Q: The target is the predicted nucleic acid-binding protein containing a PIN domain, from Balneolaceae.

Target sequence: MAPKLLLDVNVCLDVLLDRKPFVSHSGKIFELGEEGKVALFISGLSFDTLFYVMRPQMGAKKSTDLLKLMLKHIAVAPVNQSVVSKALNANWKDLEDALQYYAALEQGCDFLISRNHTDFKTRELDKIKVLPPIQFLEESFNQK

Starting minibinder: DEERREYYRAAYSGDWLDLLAEFAKRKGLSVVDAFELALYIALNSDGDGDVDLSERSRELARKYIAQFVAFLRRRRRR

A model of the two together, with the target as the first chain:
């Protein structure tokens, strides 16, 4: 089974907006998804953040078009009642990060990929690893 | 220039996202290159001014935009 990866919103923005130098590694993760070597997910909540960042630069229609293109390469992890309840009870300072984390757990993801990985308060009993893109590539696919 | 803007306007039409994904697959474009091309098309489709994206994005657009428009026109005639 290909490992399941939930991508933090910033990893997706790297590719959507060609953000250097990060796009090199974030883009490689999307390539692995296209090759079938990983299964990619983004939380449904992250679309609000994506749109908020993109719309001032290119307007609503163009932002929506690029997000539709991204959906050809990544699936959505739902943010349902269970996910929200768990995130609220976890008492993280950043609720968006908690929502992404618990959406990843609910989807059965093996990894959460984020450049701000130290902000995620993982529990020892959870079976998910939180890594930045470069470390994931080095540890899982022997790339730098 | 006006000829180049015509290509971007033609590309940014109808079901272009589905066709771009197919075109990218046929040309062996990476996912990142497909996003760069899509971004360049979207930002330059208005015809009002230059959007300063990376030199790589400009080179991708220069190389592929006419081919993509031809691909769109062939697919839409069926």
């Amino acid at each position: 089974m290909a490992p399941k990866l939930l991508l933090d919103v910033n990893v997706c923005l790297d590719v959507l907006l060609d953000r250097k130098p990060f796009v090199s590694h974030s883009g490689k993760i999307f390539e692995l998804g296209e090759e079938g070597k990983v299964a990619l997910f983004i939380s449904g909540l992250s679309f609000d953040t994506l749109f908020y960042v993109m719309r001032p630069q290119m307007g609503a229609k163009k932002s929506t078009d690029l997000l539709k293109l991204m959906l050809k390469h990544i699936a959505v992890a739902p943010v349902n009642q269970s996910v929200v309840s768990k995130a609220l009870n976890a008492n993280w300072k950043d609720l968006e990060d908690a929502l992404q984390y618990y959406a990843a757990l609910e989807q059965g993801c093996d990894f959460l990929i984020s450049r701000n990985h130290t902000d995620f308060k993982t529990r020892e009993l959870d079976k998910i690893k939180v890594l930045p893109p470069i470390q994931f590539l080095e540890e899982s696919f022997n790339q730098k | 220039d006006e000829e180049r803007r015509e290509y971007y306007r033609a590309a940014y039409s109808g079901d272009w996202l589905d066709l771009l994904a197919e075109f990218a697959k046929r040309k062996g474009l990476s996912v990142v290159d497909a996003f760069e091309l899509a971004l360049y098309i979207a930002l330059n489709s208005d015809g009002d001014g230059d959007v300063d994206l990376s030199e790589r994005s400009r080179e991708l657009a220069r190389k592929y935009i006419a081919q993509f428009v031809a691909f769109l026109r062939r697919r839409r005639r069926r």

A: All structures and outcomes here are model-based predictions, and none has been checked by experiment.

Q: What does Y12W do in the binder's loop?

A: It is predicted to diminish binding. Y12 rests against target K62 and hydrogen-bonds to target D65. Tryptophan is bulkier and lacks the hydroxyl, which may matter, but this variant cannot be placed reliably on the target, so the cause is uncertain. Y12 stays.

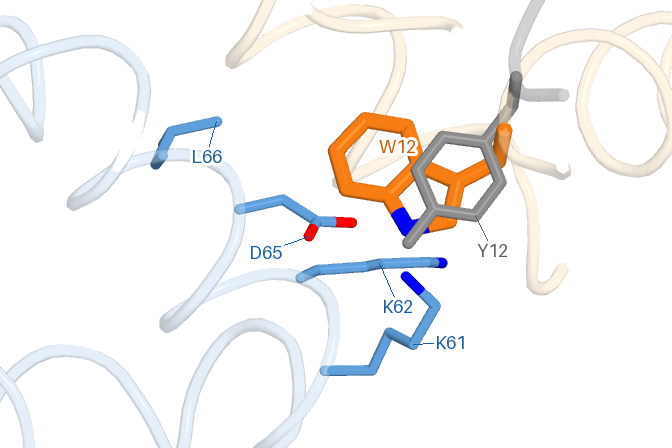
Y12W near target K62 and D65, with the old side chain gray, the new one orange and target residues blue. Only one of the repeated predictions is pictured each time, with dashes for its possible hydrogen bonds; the discussion ignores those that don't recur across predictions.

Q: What about D46E, also in a loop?

A: Predicted affinity decreases. D46 forms a salt bridge with target K62. Glutamate keeps the charge but reaches one carbon farther, perhaps too far, though the modelled complex is too uncertain to tell.

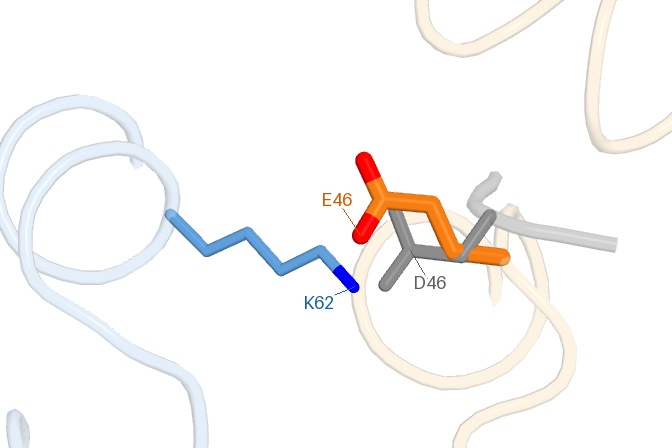
D46E beside target K62.

Q: How does A34L in helix 3 fare?

A: It is superior by the score. Alanine only grazes target L69, whereas leucine sits against it, and binder L17 now meets L69 too. The added hydrophobic contact seems to outweigh the loss of binder A21's contact with target K72 and of backbone hydrogen bonds from binder V31 and V32 to target E31. This becomes the current lead.

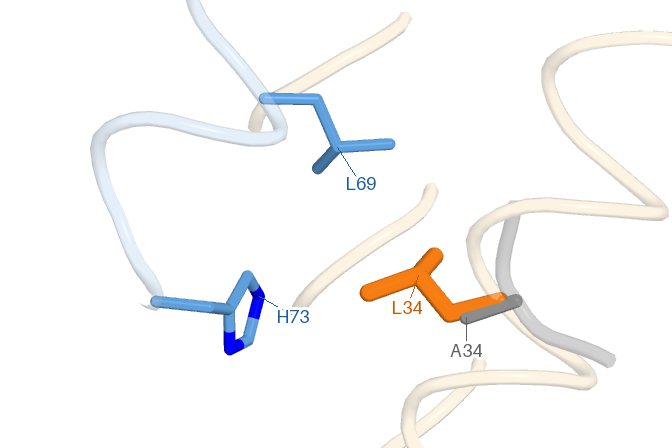
A34L with target L69 and H73.

Q: And F35L together with A38K, in the same helix?

A: Predicted affinity decreases sharply, and no dependable binding arrangement emerges. F35 lies in a largely hydrophobic patch that includes target V15, L69 and M70, while A38 brushes target L66 and L69. Shrinking the aromatic side chain and putting a charge beside leucines could each be costly, but their effects cannot be separated.

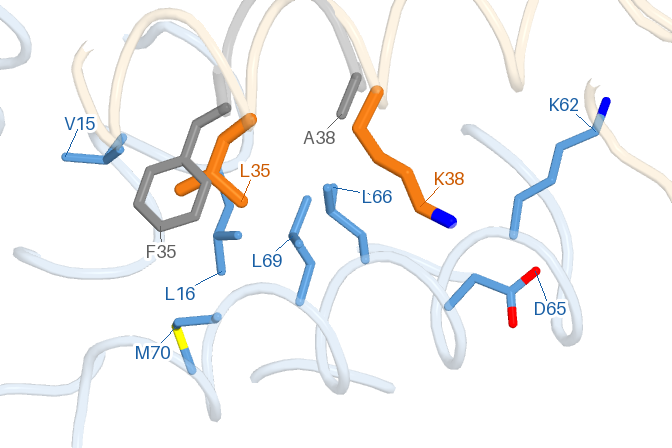
F35L and A38K among target V15, L16, L66, L69 and M70.

Q: What happens with L17V in the binder's helix 2?

A: This replacement is predicted to boost binding. Valine keeps leucine's contacts with target D65 and L69. Meanwhile binder W16 gains contact with target D65 and L66, and binder A21 returns to target K72. The shorter side chain may let the helix settle more snugly. V17 joins L34 in the current lead.

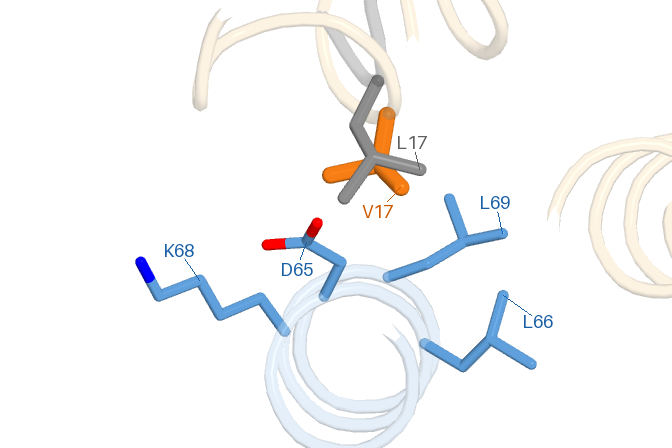
L17V near target D65, L66, K68 and L69.

Q: What comes of S54Y, in a loop?

A: Predicted affinity is essentially unchanged. Serine hardly reaches target D18 and K20, while tyrosine lies against both and hydrogen-bonds to the backbone of that D18. However, binder A42 leaves target L66, and binder S57 loses its hydrogen bond to target D18. The gains and losses may cancel, and S54 stays.

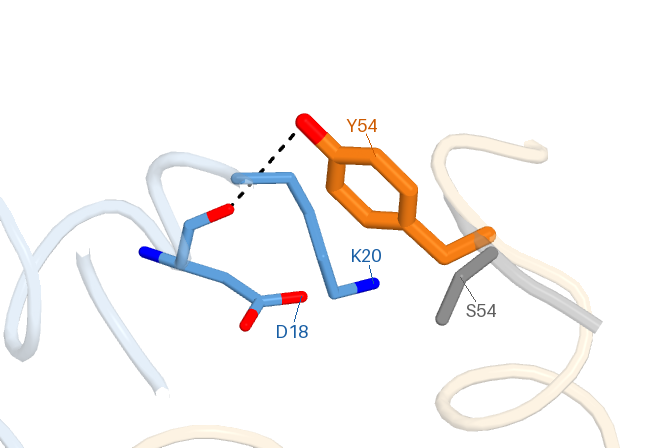
S54Y beside target D18 and K20.

Q: Suppose helix 2 takes both D18E and A21I?

A: The variant is inferior by the score. Binder E18 preserves the salt bridge to target K72, and I21 adds target L69 to alanine's contact with K72. Elsewhere, binder W16 parts from target L66, and binder E36 from target D18. The larger side chains may shift the fit, although neither can be blamed individually.

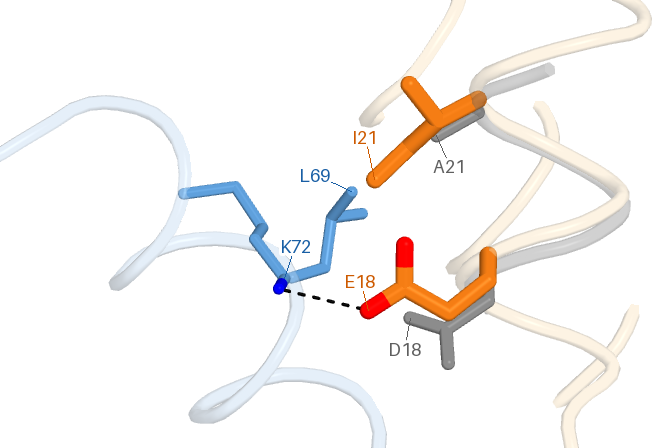
D18E and A21I with target L69 and K72.

Q: And D18P on its own?

A: It is predicted to diminish binding greatly. The salt bridge to target K72 gives way to a glancing contact, and binder A42 loses target L66, although binder S54 gains a backbone hydrogen bond to target D18. Proline removes the charge and can also distort a helix, so both effects may contribute.

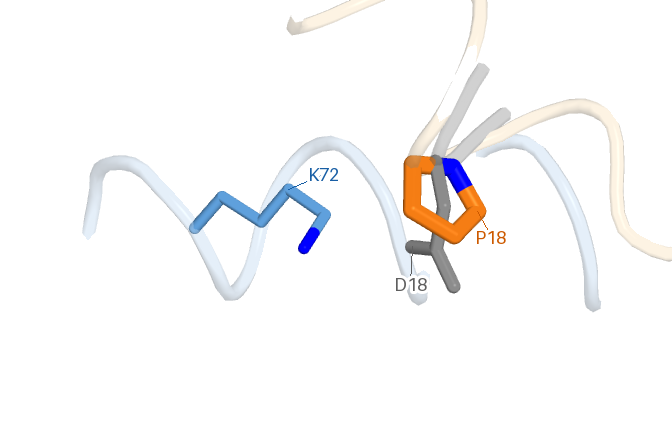
D18P beside target K72.

Q: What does V17F do in that helix?

A: Predicted affinity decreases steeply. Valine contacts target D65 and L69, whereas phenylalanine contacts D65 and K68, giving up the hydrophobic partner. Since valine also outscores leucine, this position seems to suit a compact side chain.

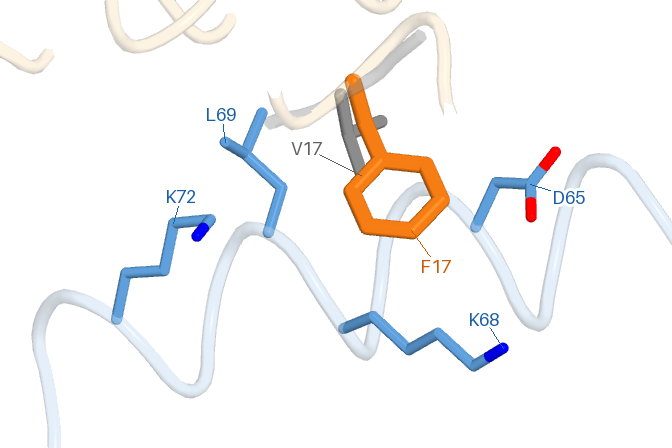
V17F with target D65, K68, L69 and K72.

Q: How about V32M with A42Q, both in helix 3?

A: That pair is far inferior by the score. M32 adds target V15 to valine's contacts with G27 and E31. Q42 keeps alanine's contacts with target K62 and L66 and adds a backbone hydrogen bond to K62. Yet binder F35 loses target L16 and H73, and binder W16 loses L66. Either longer side chain might be displacing these large hydrophobic residues.

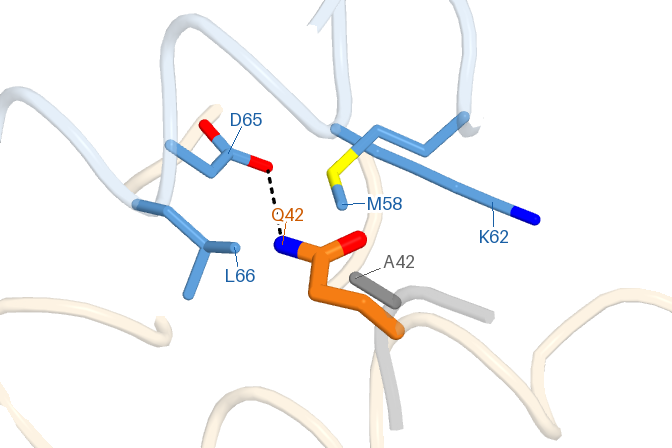
A42Q near target M58, K62, D65 and L66.

Q: What about V32I alone?

A: It is about level by the score. Isoleucine meets target G27 and E31 just as valine does, though binder F35 loses target L16. The extra carbon finds no new partner, and the current lead keeps V32.

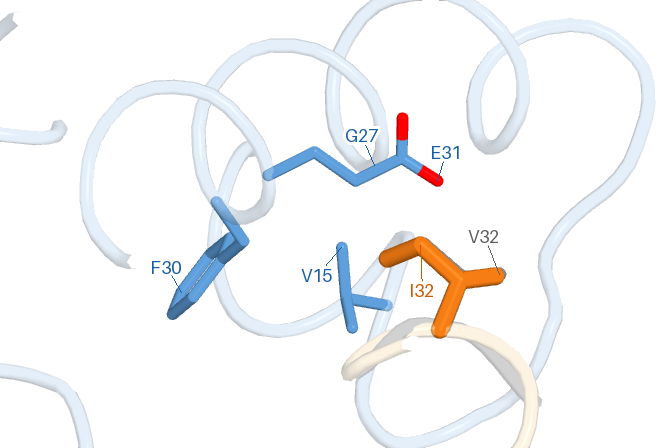
V32I with target V15, G27, F30 and E31.

Q: What follows from combining E36M and A42V in helix 3?

A: Predicted affinity increases. Binder E36 puts a negative charge close to target D18, and methionine keeps that contact without the likely repulsion. V42 retains target K62 and L66, reaches M58 and makes a backbone hydrogen bond to K62, while binder W16 loses L66. Either replacement could account for the gain, and both enter the current lead.

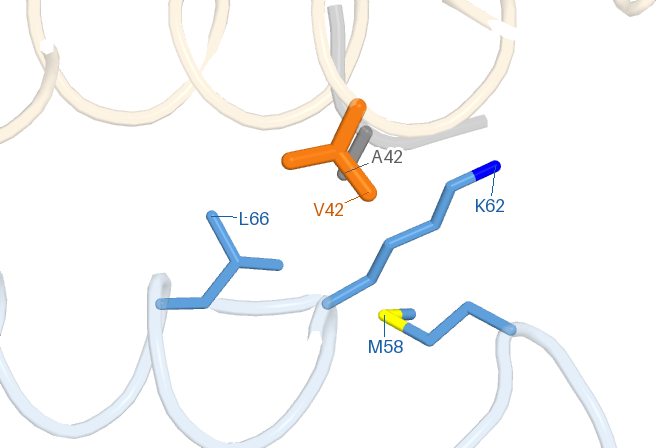
A42V with target M58, K62 and L66.

Q: How does L34V compare?

A: Predicted affinity holds roughly steady. Valine leans on target L69 as leucine does. Given the earlier result against alanine, reaching L69 appears to matter more than which of these two side chains does it. L34 is retained.

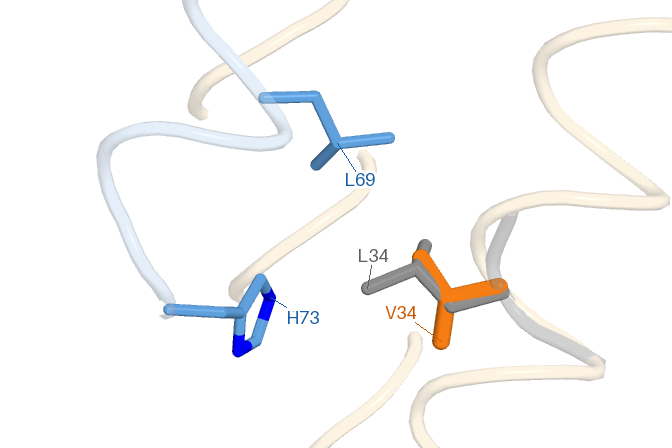
L34V near target L69 and H73.

Q: And A38I with V42Y, along the same helix?

A: Together they are predicted to diminish binding. I38 makes firmer contact with target L66 than alanine does. Y42 keeps valine's neighbours, target M58, K62 and L66, but loses the backbone hydrogen bond. Binder Y12 and W16 both lose their hydrogen bonds to target D65. Binder S30 gains one to target E31, but binder D33 brings a like charge near that glutamate. The combined bulk may be shifting the binder.

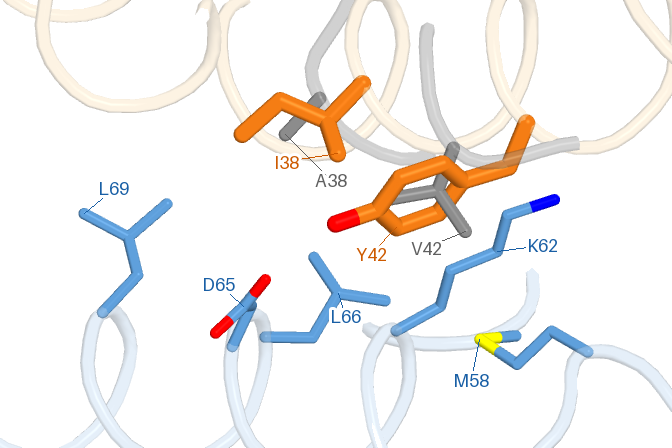
A38I and V42Y among target M58, K62, D65, L66 and L69.

Q: What happens with Y12F in the loop and L39H in helix 3?

A: Predicted affinity decreases markedly. Without the hydroxyl, F12 cannot make tyrosine's hydrogen bond to target D65, and it has no lasting contact with the target. L39 rests on target L17, whereas the more polar histidine only skims L16, L17, M58 and L66. Binder W16 and V42 also lose hydrogen bonds, although V31 gains one. Both replacements give up plausibly useful contacts, so neither is singled out.

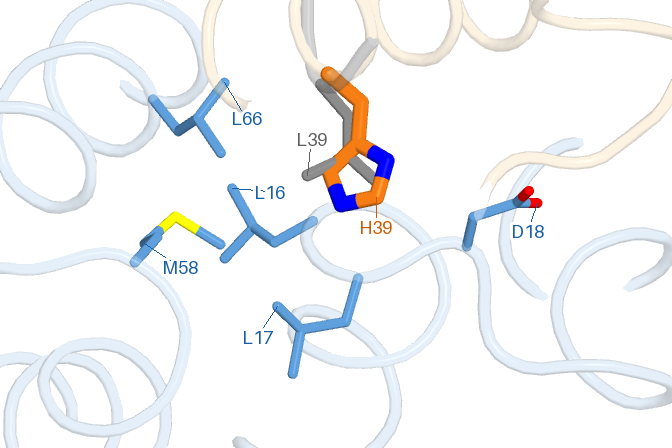
L39H near target L16, L17, D18, M58 and L66.

Q: What about V31S, also in helix 3?

A: It is inferior by the score. Valine nestles among target F30, E31, E34 and H73, while serine only grazes them, and binder F35 loses target L16. Even with acidic neighbours, this site seems to need nonpolar bulk more than a small hydroxyl group.

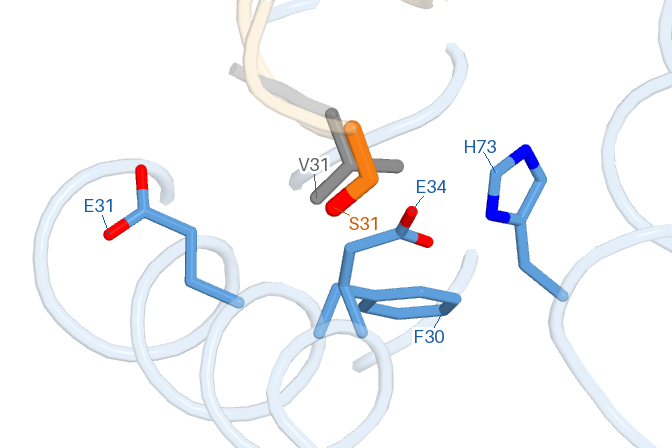
V31S with target F30, E31, E34 and H73.

Q: And V42W by itself?

A: It is predicted to diminish binding substantially. Tryptophan keeps the contacts with target K62 and L66 and the backbone hydrogen bond, but trades M58 for D65, and binder F35 loses target H73. The ring is probably too large, a reading consistent with the paired variants containing glutamine or tyrosine here.

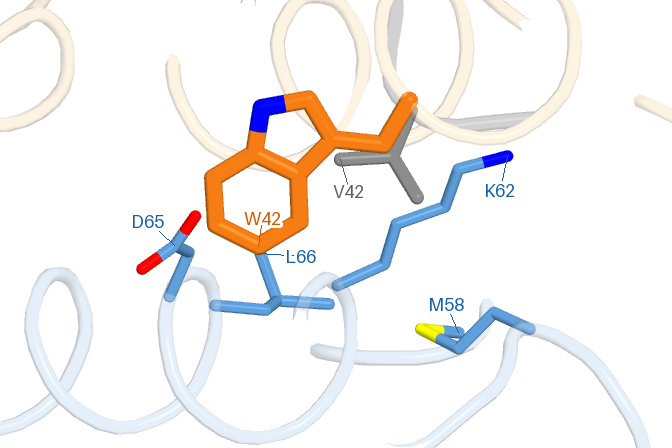
V42W among target M58, K62, D65 and L66.

Q: What does Y40M in helix 3 do?

A: Predicted affinity increases. Neither tyrosine nor methionine keeps any persistent contact with the target, so the interface does not explain this result. An effect on the binder's own fold is possible but speculative. M40 is carried into the current lead.

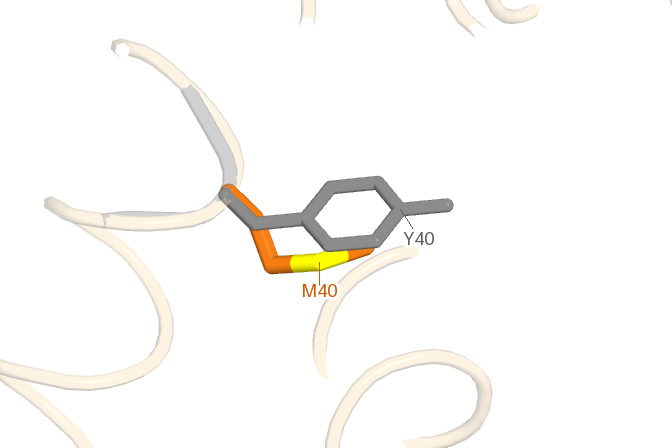
Y40M, with no target residue close enough to be drawn.

Q: How does S45A in the loop fare?

A: It is predicted to leave binding much the same. Serine hydrogen-bonds to target K62, and alanine merely brushes it. That bond seems dispensable, perhaps because binder V42 and D46 also engage the lysine. S45 stays.

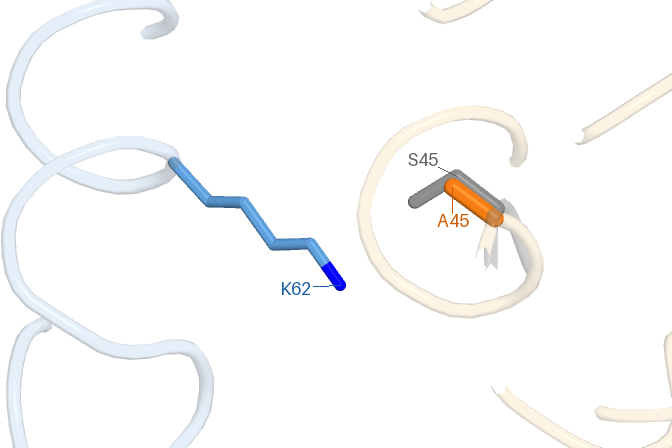
S45A beside target K62.

Q: Which design comes out best overall?

A: The one carrying L17V, A34L, E36M, Y40M and A42V. It is far superior to the start by the score, and its interface is modelled with confidence.

Final sequence: DEERREYYRAAYSGDWVDLLAEFAKRKGLSVVDLFMLALMIVLNSDGDGDVDLSERSRELARKYIAQFVAFLRRRRRR

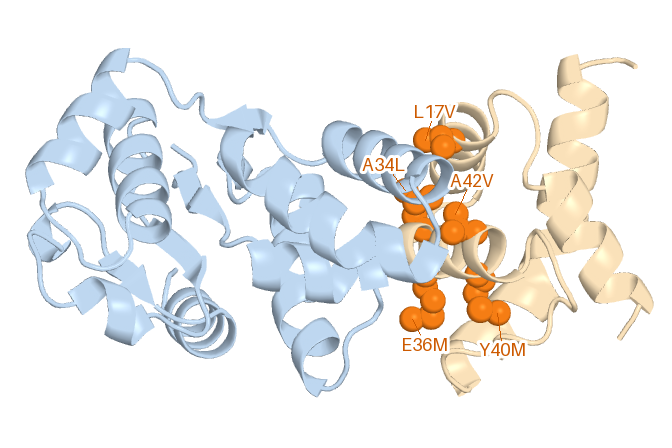
The final complex, with the target pale blue, the binder pale orange and the side chains that differ from the start as orange spheres.

Q: What does this target want from a binder?

A: The predictions favor a hydrophobic face on helix 3, with side chains of closely matched size. Binder F35 lies against target V15, L16, L69, M70 and H73, and L39 against target L17, though both are only replaced within pairs. Binder V31 fills the site by target F30 and H73. Target L69 is best met by leucine or valine at binder position 34 and by valine at 17. Valine or isoleucine suits position 32. The best design also has a compact valine at 42, by target K62 and L66, and an uncharged methionine at 36, by target D18, a pair whose predicted benefit is seen only jointly.

Around this face, the predictions favor keeping the polar partners: binder Y12 and W16 for target D65, binder D46 for target K62, and binder D18 for target K72. Methionine is preferred to tyrosine at binder position 40, for reasons the contacts do not reveal.

They disfavor large aromatic rings at binder positions 17 and 42, proline at 18, serine at 31, and even the conservative Y12W and D46E. Extra contacts alone are no guarantee of higher predicted affinity, since a larger side chain often gains a neighbour while others lose theirs.